Designing an antibody against a Sulfurovum DUF4258 protein

The target, a DUF4258 domain-containing protein from Sulfurovum sp.: MKFRLSSHAKDVMENRKIKENWVYEILSNPSTTLDIQENEKHLYGIINEYDNRCLKVVINPLKNLVITVYFDRKMKKKGCK

The starting antibody Fv: VH: EVQLVESGAEVKKPGSSVKVSCKASGGKFSDYGITWVRQAPGQGLEWVGGFIPGFDNPNYAQKFQGRVTITADESTSTAYMELTSLTSEDTAVYYCARSDLDRIGVFYPWGQGTLVTVSS VL: DIQLTQSPSSLSASVGDRVTITCQASQDILYYLNWYQQKPGKAPNLLIYDDDELHTGVPSRFRGSGSGTDFTFTISSLQPEDIATYYCQQSLLYPPTFGQGTRLEIK

The two are predicted to dock like this:
């Protein structure tokens, strides 16, 4: 089951220099998952090669679609391990 | 910068329907969601529903489920909220607001509001 | 649904005063709490998002703090133009919900 990137996700990844392999690692192995609703999940993971920053990936699992991706400074203490 | 302009005020009879429009300018319309929040005279803010691109269907507050339909037309960058079976309790200002994809559920900017008055 | 309770419901204060408004959530919402200002006859306007992040162009006298269930909004030195109703709103779960509002008047 391979997730595709929305056009918005592609744009923000390019602009924020977020590597695709970081996103797919979190999709496979998130440290924390928030189940918001059936079509919306928030996945978090630490990116060791970028100062151990917490990366958030927002997905629609019903479409296997990545909606957006960004670093979440505050979530590190809440479960981004 | 994104700006939202809503349709004009409406006076409706009980049992009828209203469709409020929200025209967006600025940004890429497919890169943000539109939400709807209403405010009855002298009252607080109440979420009606909204959509975010990439999710299948709009979300609606439970009390409006079955009476509200939220749609969008990308070609005109316009969102719509239609509310049916109106009663006097639906008298309110109806706001549209942008829901940022990178801060889902944070609403900015807001439209100027559309007063809908339901009276006999 | 997540209920948000603001305190106080209304208050009057003098120009230059420090004003504090609290928002209590019925369950843990982490830091997903936003603050809006609504001046009479106008649409709400975002002041603070994600607990303590100041929205672009918002004066620095406005501040937010808290986490979990207890959140605080502060105006460090009240100005005449701050006459408004202030709302907290949670953005963790659907439906997004608002506090009942706090009406602020200048003495």
């Amino acid at each position: 089951m391979k997730f595709r990137l929305s056009s918005h996700a592609k744009d923000v990844m390019e602009n924020r220099k977020i590597k695709e392999n970081w996103v797919y690692e979190i999709l496979s192995n998130p440290s924390t998952t928030l189940d918001i609703q059936e079509n919306e999940k928030h996945l978090y993971g630490i990116i060791n090669e970028y100062d151990n920053r917490c990366l958030k990936v927002v997905i629609n699992p019903l479409k296997n679609l990545v909606i957006t991706v960004y670093f979440d400074r505050k979530m590190k203490k809440k479960g981004c391990k | 910068e994104v700006q939202l302009v809503e349709s004009g005020a409406e006076v409706k009879k009980p049992g009828s329907s209203v469709k409020v429009s929200c025209k967006a300018s600025g940004g890429k319309f497919s890169d943000y969601g539109i939400t709807w929040v209403r405010q009855a005279p002298g009252q607080g803010l109440e979420w009606v529903g909204g959509f975010i691109p990439g999710f299948d269907n709009p979300n609606y507050a439970q009390k409006f489920q079955g009476r509200v339909t939220i749609t969008a037309d990308e070609s005109t960058s316009t969102a719509y909220m239609e509310l049916t079976s109106l009663t006097s309790e639906d008298t309110a200002v109806y706001y549209c607001a942008r829901s940022d994809l990178d801060r889902i559920g944070v609403f900015y900017p807001w439209g100027q509001g559309t007063l809908v008055t339901v009276s006999s | 649904d997540i209920q948000l309770t603001q305190s106080p419901s209304s208050l009057s204060a003098s120009v230059g005063d420090r004003v504090t408004i609290t928002c209590q959530a019925s369950q843990d919402i982490l830091y997903y709490l936003n603050w809006y200002q609504q001046k009479p006859g106008k649409a709400p306007n975002l002041l603070i998002y994600d607990d303590d992040e100041l929205h672009t162009g918002v004066p620095s006298r406005f501040r937010g703090s808290g986490s979990g269930t207890d959140f605080t909004f502060t105006i460090s030195s009240l100005q005449p133009e701050d006459i408004a109703t202030y709302y907290c709103q949670q953005s963790l779960l659907y439906p997004p919900t608002f506090g009942q509002g706090t009406r602020l008047e200048i003495k």

The site spans helical target residues (H8, D11, R73, K74, M75), strand residues (I36, Q37, E40, V58, N60, I67, T68, Y70) and loop residues (N39, K63, D72). Numbering is sequential along each chain, with no antibody scheme, and residues without a heavy-chain or light-chain label are the target's. All structures and outcomes here are model predictions, untested by experiment.

1. Q: Light-chain Y32 hydrogen-bonds to the target's Y44 and K56. What does Y32Q do? A: Predicted affinity is higher, and this becomes the current lead. The glutamine only grazes K56, while heavy-chain D31 no longer sits near the like-charged D11. Easing that repulsion may help, but the local contacts do not explain the gain.

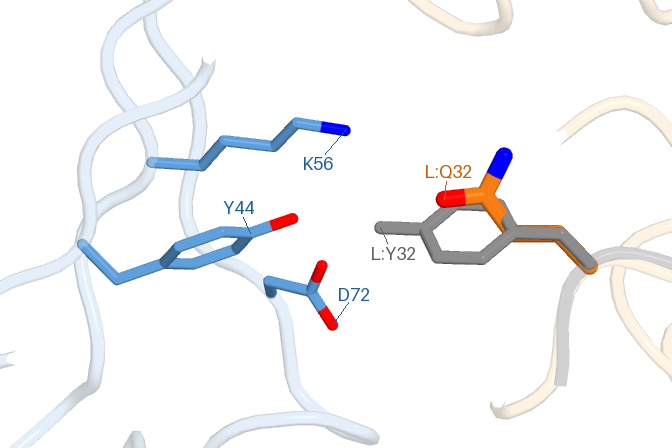
Light-chain Y32Q beside target Y44, K56 and D72, with the old side chain gray, the new one orange and target residues blue. Throughout, dashed lines are the polar contacts of just the one model drawn; a bond that most other predictions lack is treated as absent in the text.

2. Q: Heavy-chain D56 forms a salt bridge with K63, and light-chain Q32 grazes the target's K56. What follows from heavy-chain D56M + light-chain Q32E? A: The design is far less likely to bind, by the model. Methionine rests against K63 without pairing with its charge, and glutamate still hardly reaches K56. Either the lost bridge or the added charge could be responsible.

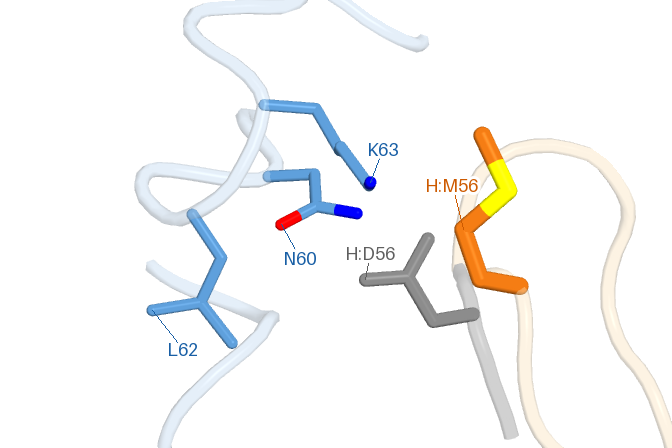
Heavy-chain D56M near target N60, L62 and K63.

3. Q: Heavy-chain F55 lies against N39, E40, N60 and I67. Light-chain E53 bridges to R73 and K74, and light-chain Y94 contacts I36 and Q37 and hydrogen-bonds to E40. How does heavy-chain F55Y + light-chain E53D + light-chain Y94N fare? A: It scores below the current lead. Tyrosine bonds to E40 but leaves N60, the shorter aspartate reaches only K74, and asparagine holds only Q37. Reduced reach in the light chain plausibly contributes.

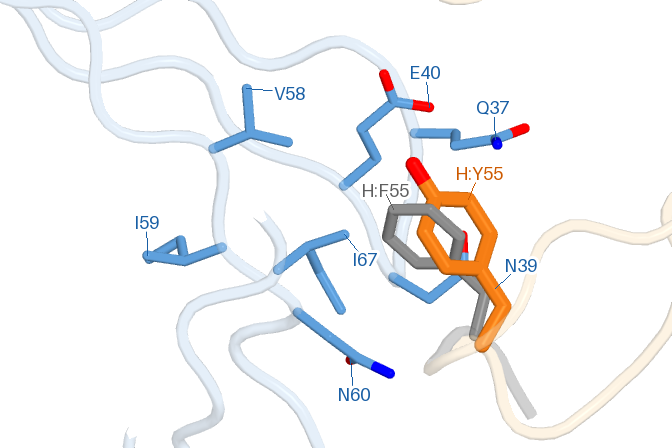
Heavy-chain F55Y among target N39, E40, N60 and I67.

4. Q: What about heavy-chain F55L + D56I, replacing both the ring beside N39, E40, N60 and I67 and the acid paired with K63? A: Predicted affinity is about the same, and the current lead stays. Leucine keeps only N39, isoleucine lies against L62 and K63, and light-chain Y94 gains packing on E40. The salt bridge seems dispensable here, perhaps because new packing compensates.

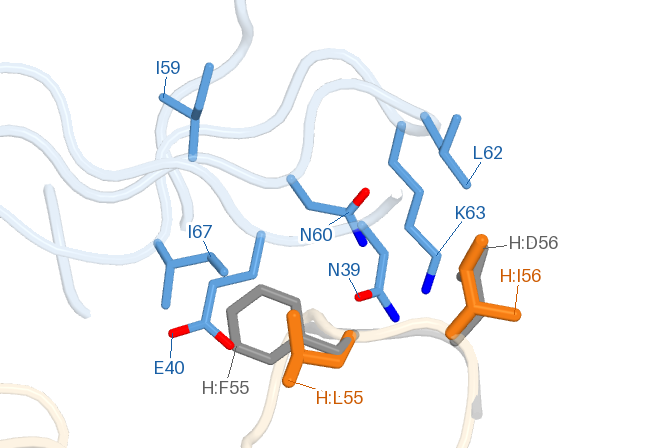
Heavy-chain F55L + D56I with target N39, E40, L62 and K63.

5. Q: Heavy-chain L101 nestles against H8 and I67. What happens with L101F? A: This is a much poorer predicted binder. Phenylalanine touches the same partners, so contacts alone give no explanation. The rigid, larger ring may fit this space badly.

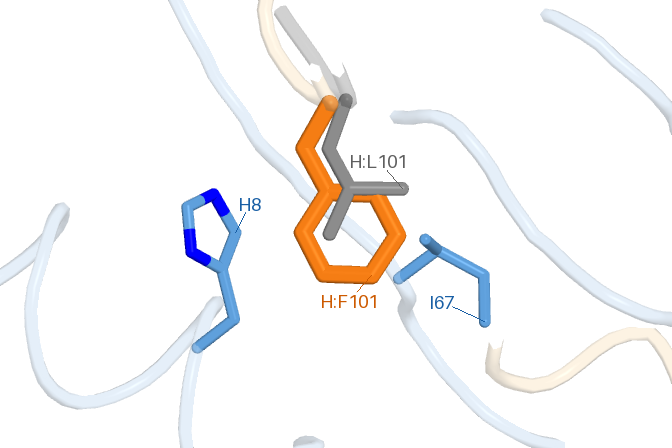
Heavy-chain L101F beside target H8 and I67.

6. Q: Heavy-chain N59 brushes Q37, and light-chain L93 brushes I36. Where does heavy-chain N59G + light-chain L93I land? A: It scores below the current lead. Neither new residue keeps a steady contact, heavy-chain F55 leaves N60, and light-chain Y94 loses its bond to E40. These peripheral positions may help hold their neighbours in place.

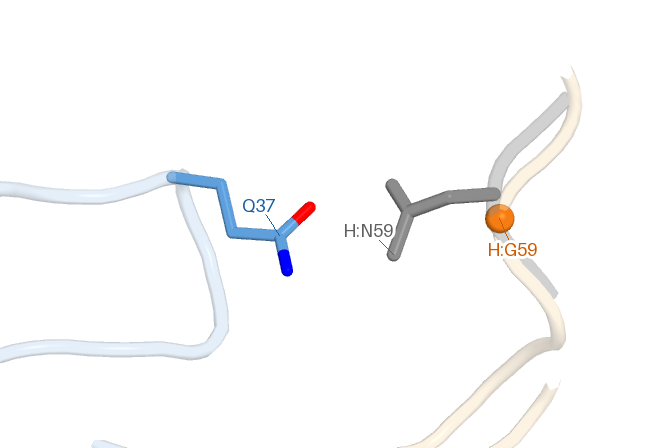
Heavy-chain N59G near target Q37.

7. Q: Light-chain L30 skims L34 and K78, while light-chain Y94 engages I36, Q37 and E40. What comes of light-chain L30R + Y94L? A: Predicted affinity is far lower. The model cannot place the antibody reliably, so no new contacts can be described. Arginine near K78 could be repelled, and leucine cannot hydrogen-bond to E40, but both explanations are conjecture.

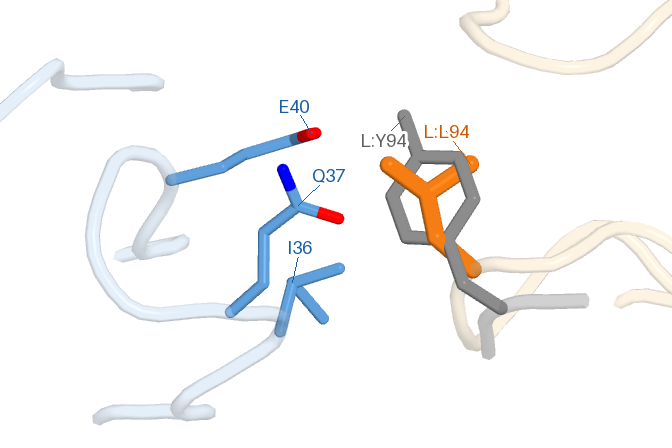
Light-chain Y94L with target I36, Q37 and E40.

8. Q: Heavy-chain D102 bridges to R16, bonds to T68 and, through a backbone hydrogen bond, to Y70, which it also packs against. Light-chain L30 skims L34 and K78. What does heavy-chain D102T + light-chain L30A give? A: The pair scores far below the current lead. Threonine only grazes H8, R16 and Y70, and alanine only K78. Heavy-chain D31 loses a bond to H8 and nears D11, and light-chain D50 loses its backbone bond to K74. Loosening two regions together may be the cost, though neither mutation is isolated.

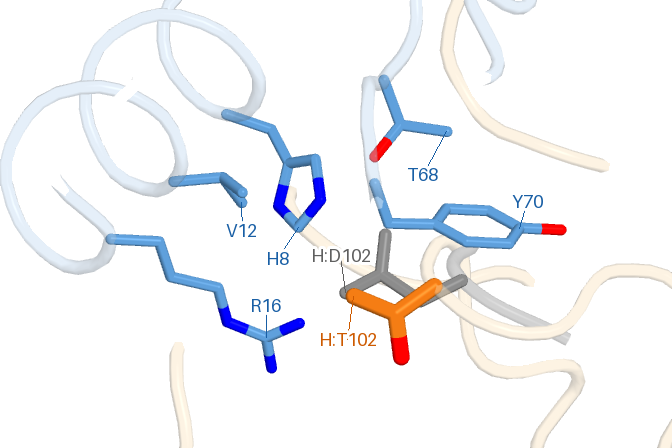
Heavy-chain D102T near target H8, R16, T68 and Y70.

9. Q: In the heavy chain, P53 brushes I67, D56 pairs with K63, and L101 contacts H8 and I67. How does heavy-chain P53L + D56K + L101I compare? A: By the model, it is much less likely to bind. Isoleucine keeps the old partners and leucine reaches E40, V58 and I67, but lysine finds no steady contact. Heavy-chain G54 loses its backbone bond to N60, and heavy-chain F55 leaves N39 and E40. A displaced CDR-H2 loop and repulsion from K63 are both plausible causes.

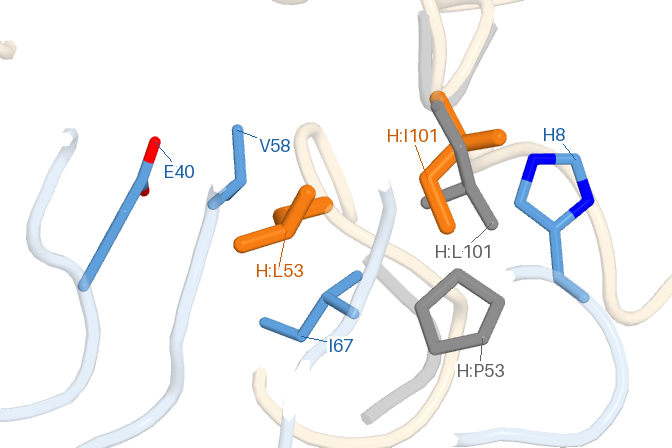
Heavy-chain L101I + P53L with target H8, E40, V58 and I67.

10. Q: Light-chain Y31 bonds to D72 and lies across D72, K74 and M75, while heavy-chain F55 covers N39, E40, N60 and I67. What is the effect of heavy-chain F55Y + light-chain Y31T? A: Predicted affinity is lower. The new tyrosine again exchanges N60 for a bond to E40, and threonine retains only K74. A new bridge from light-chain D50 to K74 apparently cannot offset the losses.

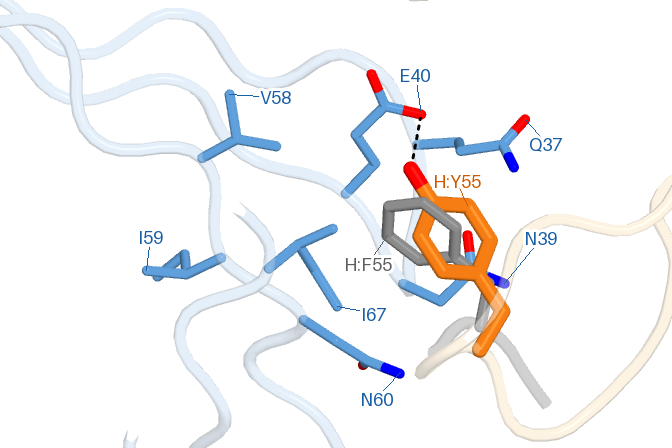
Heavy-chain F55Y beside target N39, E40, N60 and I67.

11. Q: Heavy-chain D100 has no steady contact, heavy-chain D102 engages R16, T68 and Y70, and heavy-chain F55 still covers N39, E40, N60 and I67. What about heavy-chain F55L + D100P + D102P? A: This is a better predicted binder and becomes the current lead. Leucine holds N39, E40 and I67, heavy-chain P102 rests on T68 and Y70, and heavy-chain P100 stays clear of the target. The prolines may stiffen CDR-H3, or shedding two charges may ease its burial. Credit cannot be divided, but the R16 bridge is evidently optional in the model.

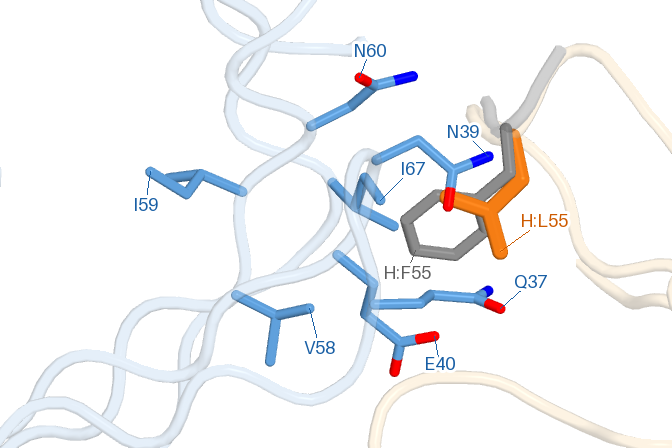
Heavy-chain F55L among target N39, E40, N60 and I67.

12. Q: Heavy-chain D31 sits near the like-charged D11, heavy-chain G54 makes a backbone bond to N60, and heavy-chain R103 leans on Y70. What does heavy-chain D31S + G54P + R103K do? A: It scores far below the current lead. Serine has no steady partner, proline keeps the bond and adds I67, and lysine retains Y70. Heavy-chain K28 loses a bridge to D11, and heavy-chain L101 leaves T68. Proline may strain a turn suited to glycine, though the contacts do not settle it.

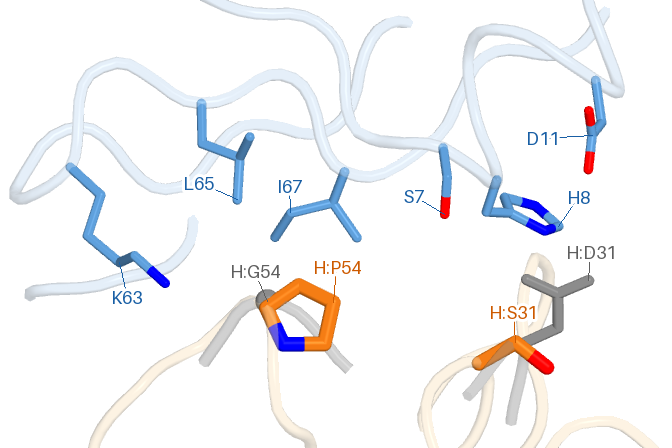
Heavy-chain G54P + D31S near target H8, D11 and I67.

13. Q: Light-chain D28 just reaches K78. What happens with D28S? A: Predicted affinity hardly moves, and the current lead is kept. Serine makes no steady contact, suggesting this edge position matters little. The bridge from heavy-chain K28 to D11 also disappears, so its loss alone probably does not explain round 12.

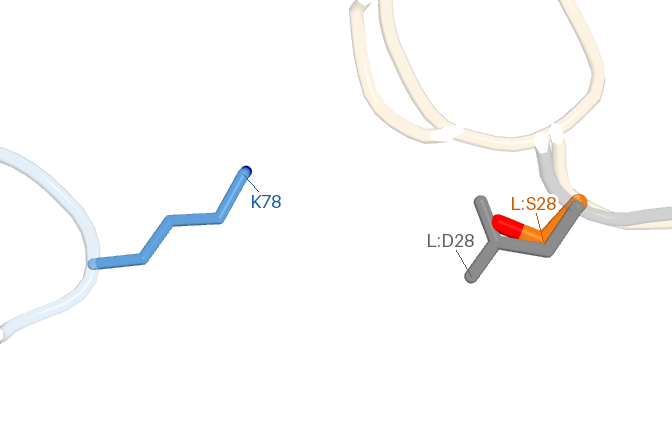
Light-chain D28S near target K78.

14. Q: Heavy-chain P102 rests on T68 and Y70, and light-chain L30 on M75. How does heavy-chain P102T + light-chain L30M fare? A: The design is more likely to bind, by the model, and becomes the current lead. Threonine packs against Y70, while methionine skims L34 and M75. Heavy-chain D31 bonds to H8 and heavy-chain I104 meets V58, perhaps reflecting better seating. The same threonine appeared in round 8, so its surroundings or its partner mutation seem to matter.

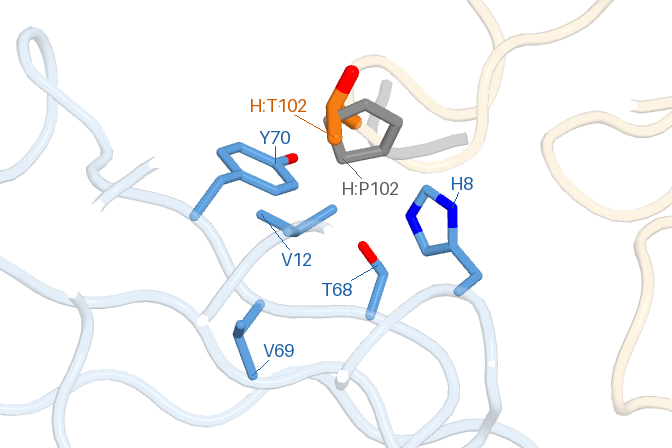
Heavy-chain P102T near target H8, T68 and Y70.

15. Q: Heavy-chain P53 still brushes I67. What does P53L do alone? A: Predicted affinity is far lower. Leucine reaches E40, V58 and I67, but heavy-chain G54 loses its bond to N60 and heavy-chain L55 leaves N39. This echoes round 9 and suggests that proline preserves a loop shape worth more than the extra packing.

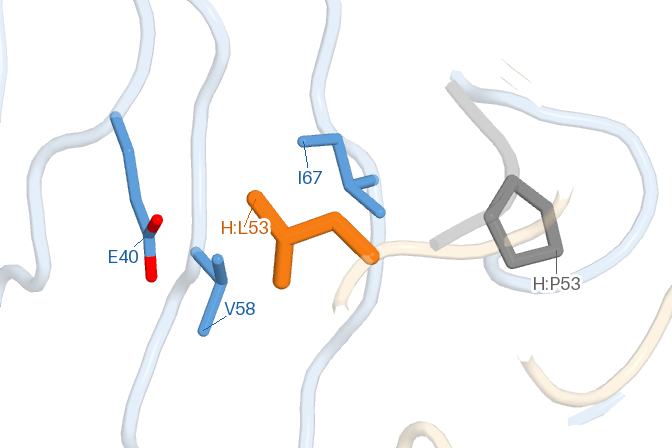
Heavy-chain P53L with target E40, V58 and I67, the old binder laid onto the new pose.

The best design overall comes from round 14. It carries heavy-chain F55L + D100P + D102T and light-chain L30M + Y32Q, and is a far better predicted binder than the start, with a confidently modelled interface.

Its sequence: VH: EVQLVESGAEVKKPGSSVKVSCKASGGKFSDYGITWVRQAPGQGLEWVGGFIPGLDNPNYAQKFQGRVTITADESTSTAYMELTSLTSEDTAVYYCARSPLTRIGVFYPWGQGTLVTVSS VL: DIQLTQSPSSLSASVGDRVTITCQASQDIMYQLNWYQQKPGKAPNLLIYDDDELHTGVPSRFRGSGSGTDFTFTISSLQPEDIATYYCQQSLLYPPTFGQGTRLEIK

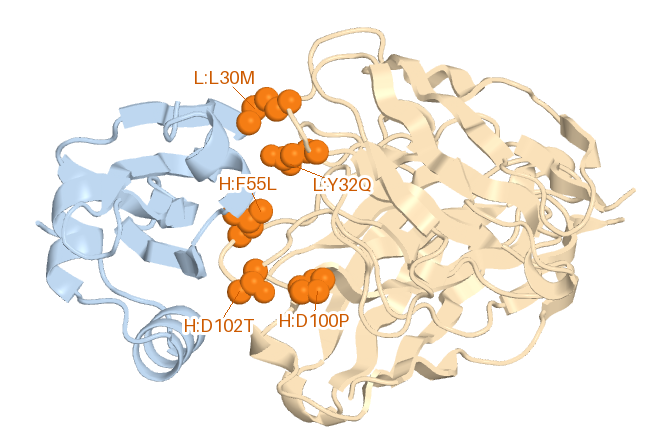
The final complex, with the target pale blue, the binder pale orange and side chains that differ from the start as orange spheres.

The predictions favor a binder that preserves its loop shapes. In the heavy chain, that means P53 and G54 supporting the backbone bond to N60, a nonpolar side chain such as leucine at 55 against N39 and E40, and leucine at 101 against H8, I67 and T68. Heavy-chain position 102 can meet Y70 with a small, uncharged residue, at least alongside heavy-chain P100.

In the light chain, the favored designs carry glutamine at 32, a sizeable nonpolar residue at 30, tyrosines at 31 and 94 that both pack and hydrogen-bond, and acids at 52 and 53 facing the basic R73 and K74 patch. Support for most of these choices comes from combined mutations or retained contacts. The clearest things to avoid, each tested alone, are leucine at heavy-chain 53 and phenylalanine at heavy-chain 101.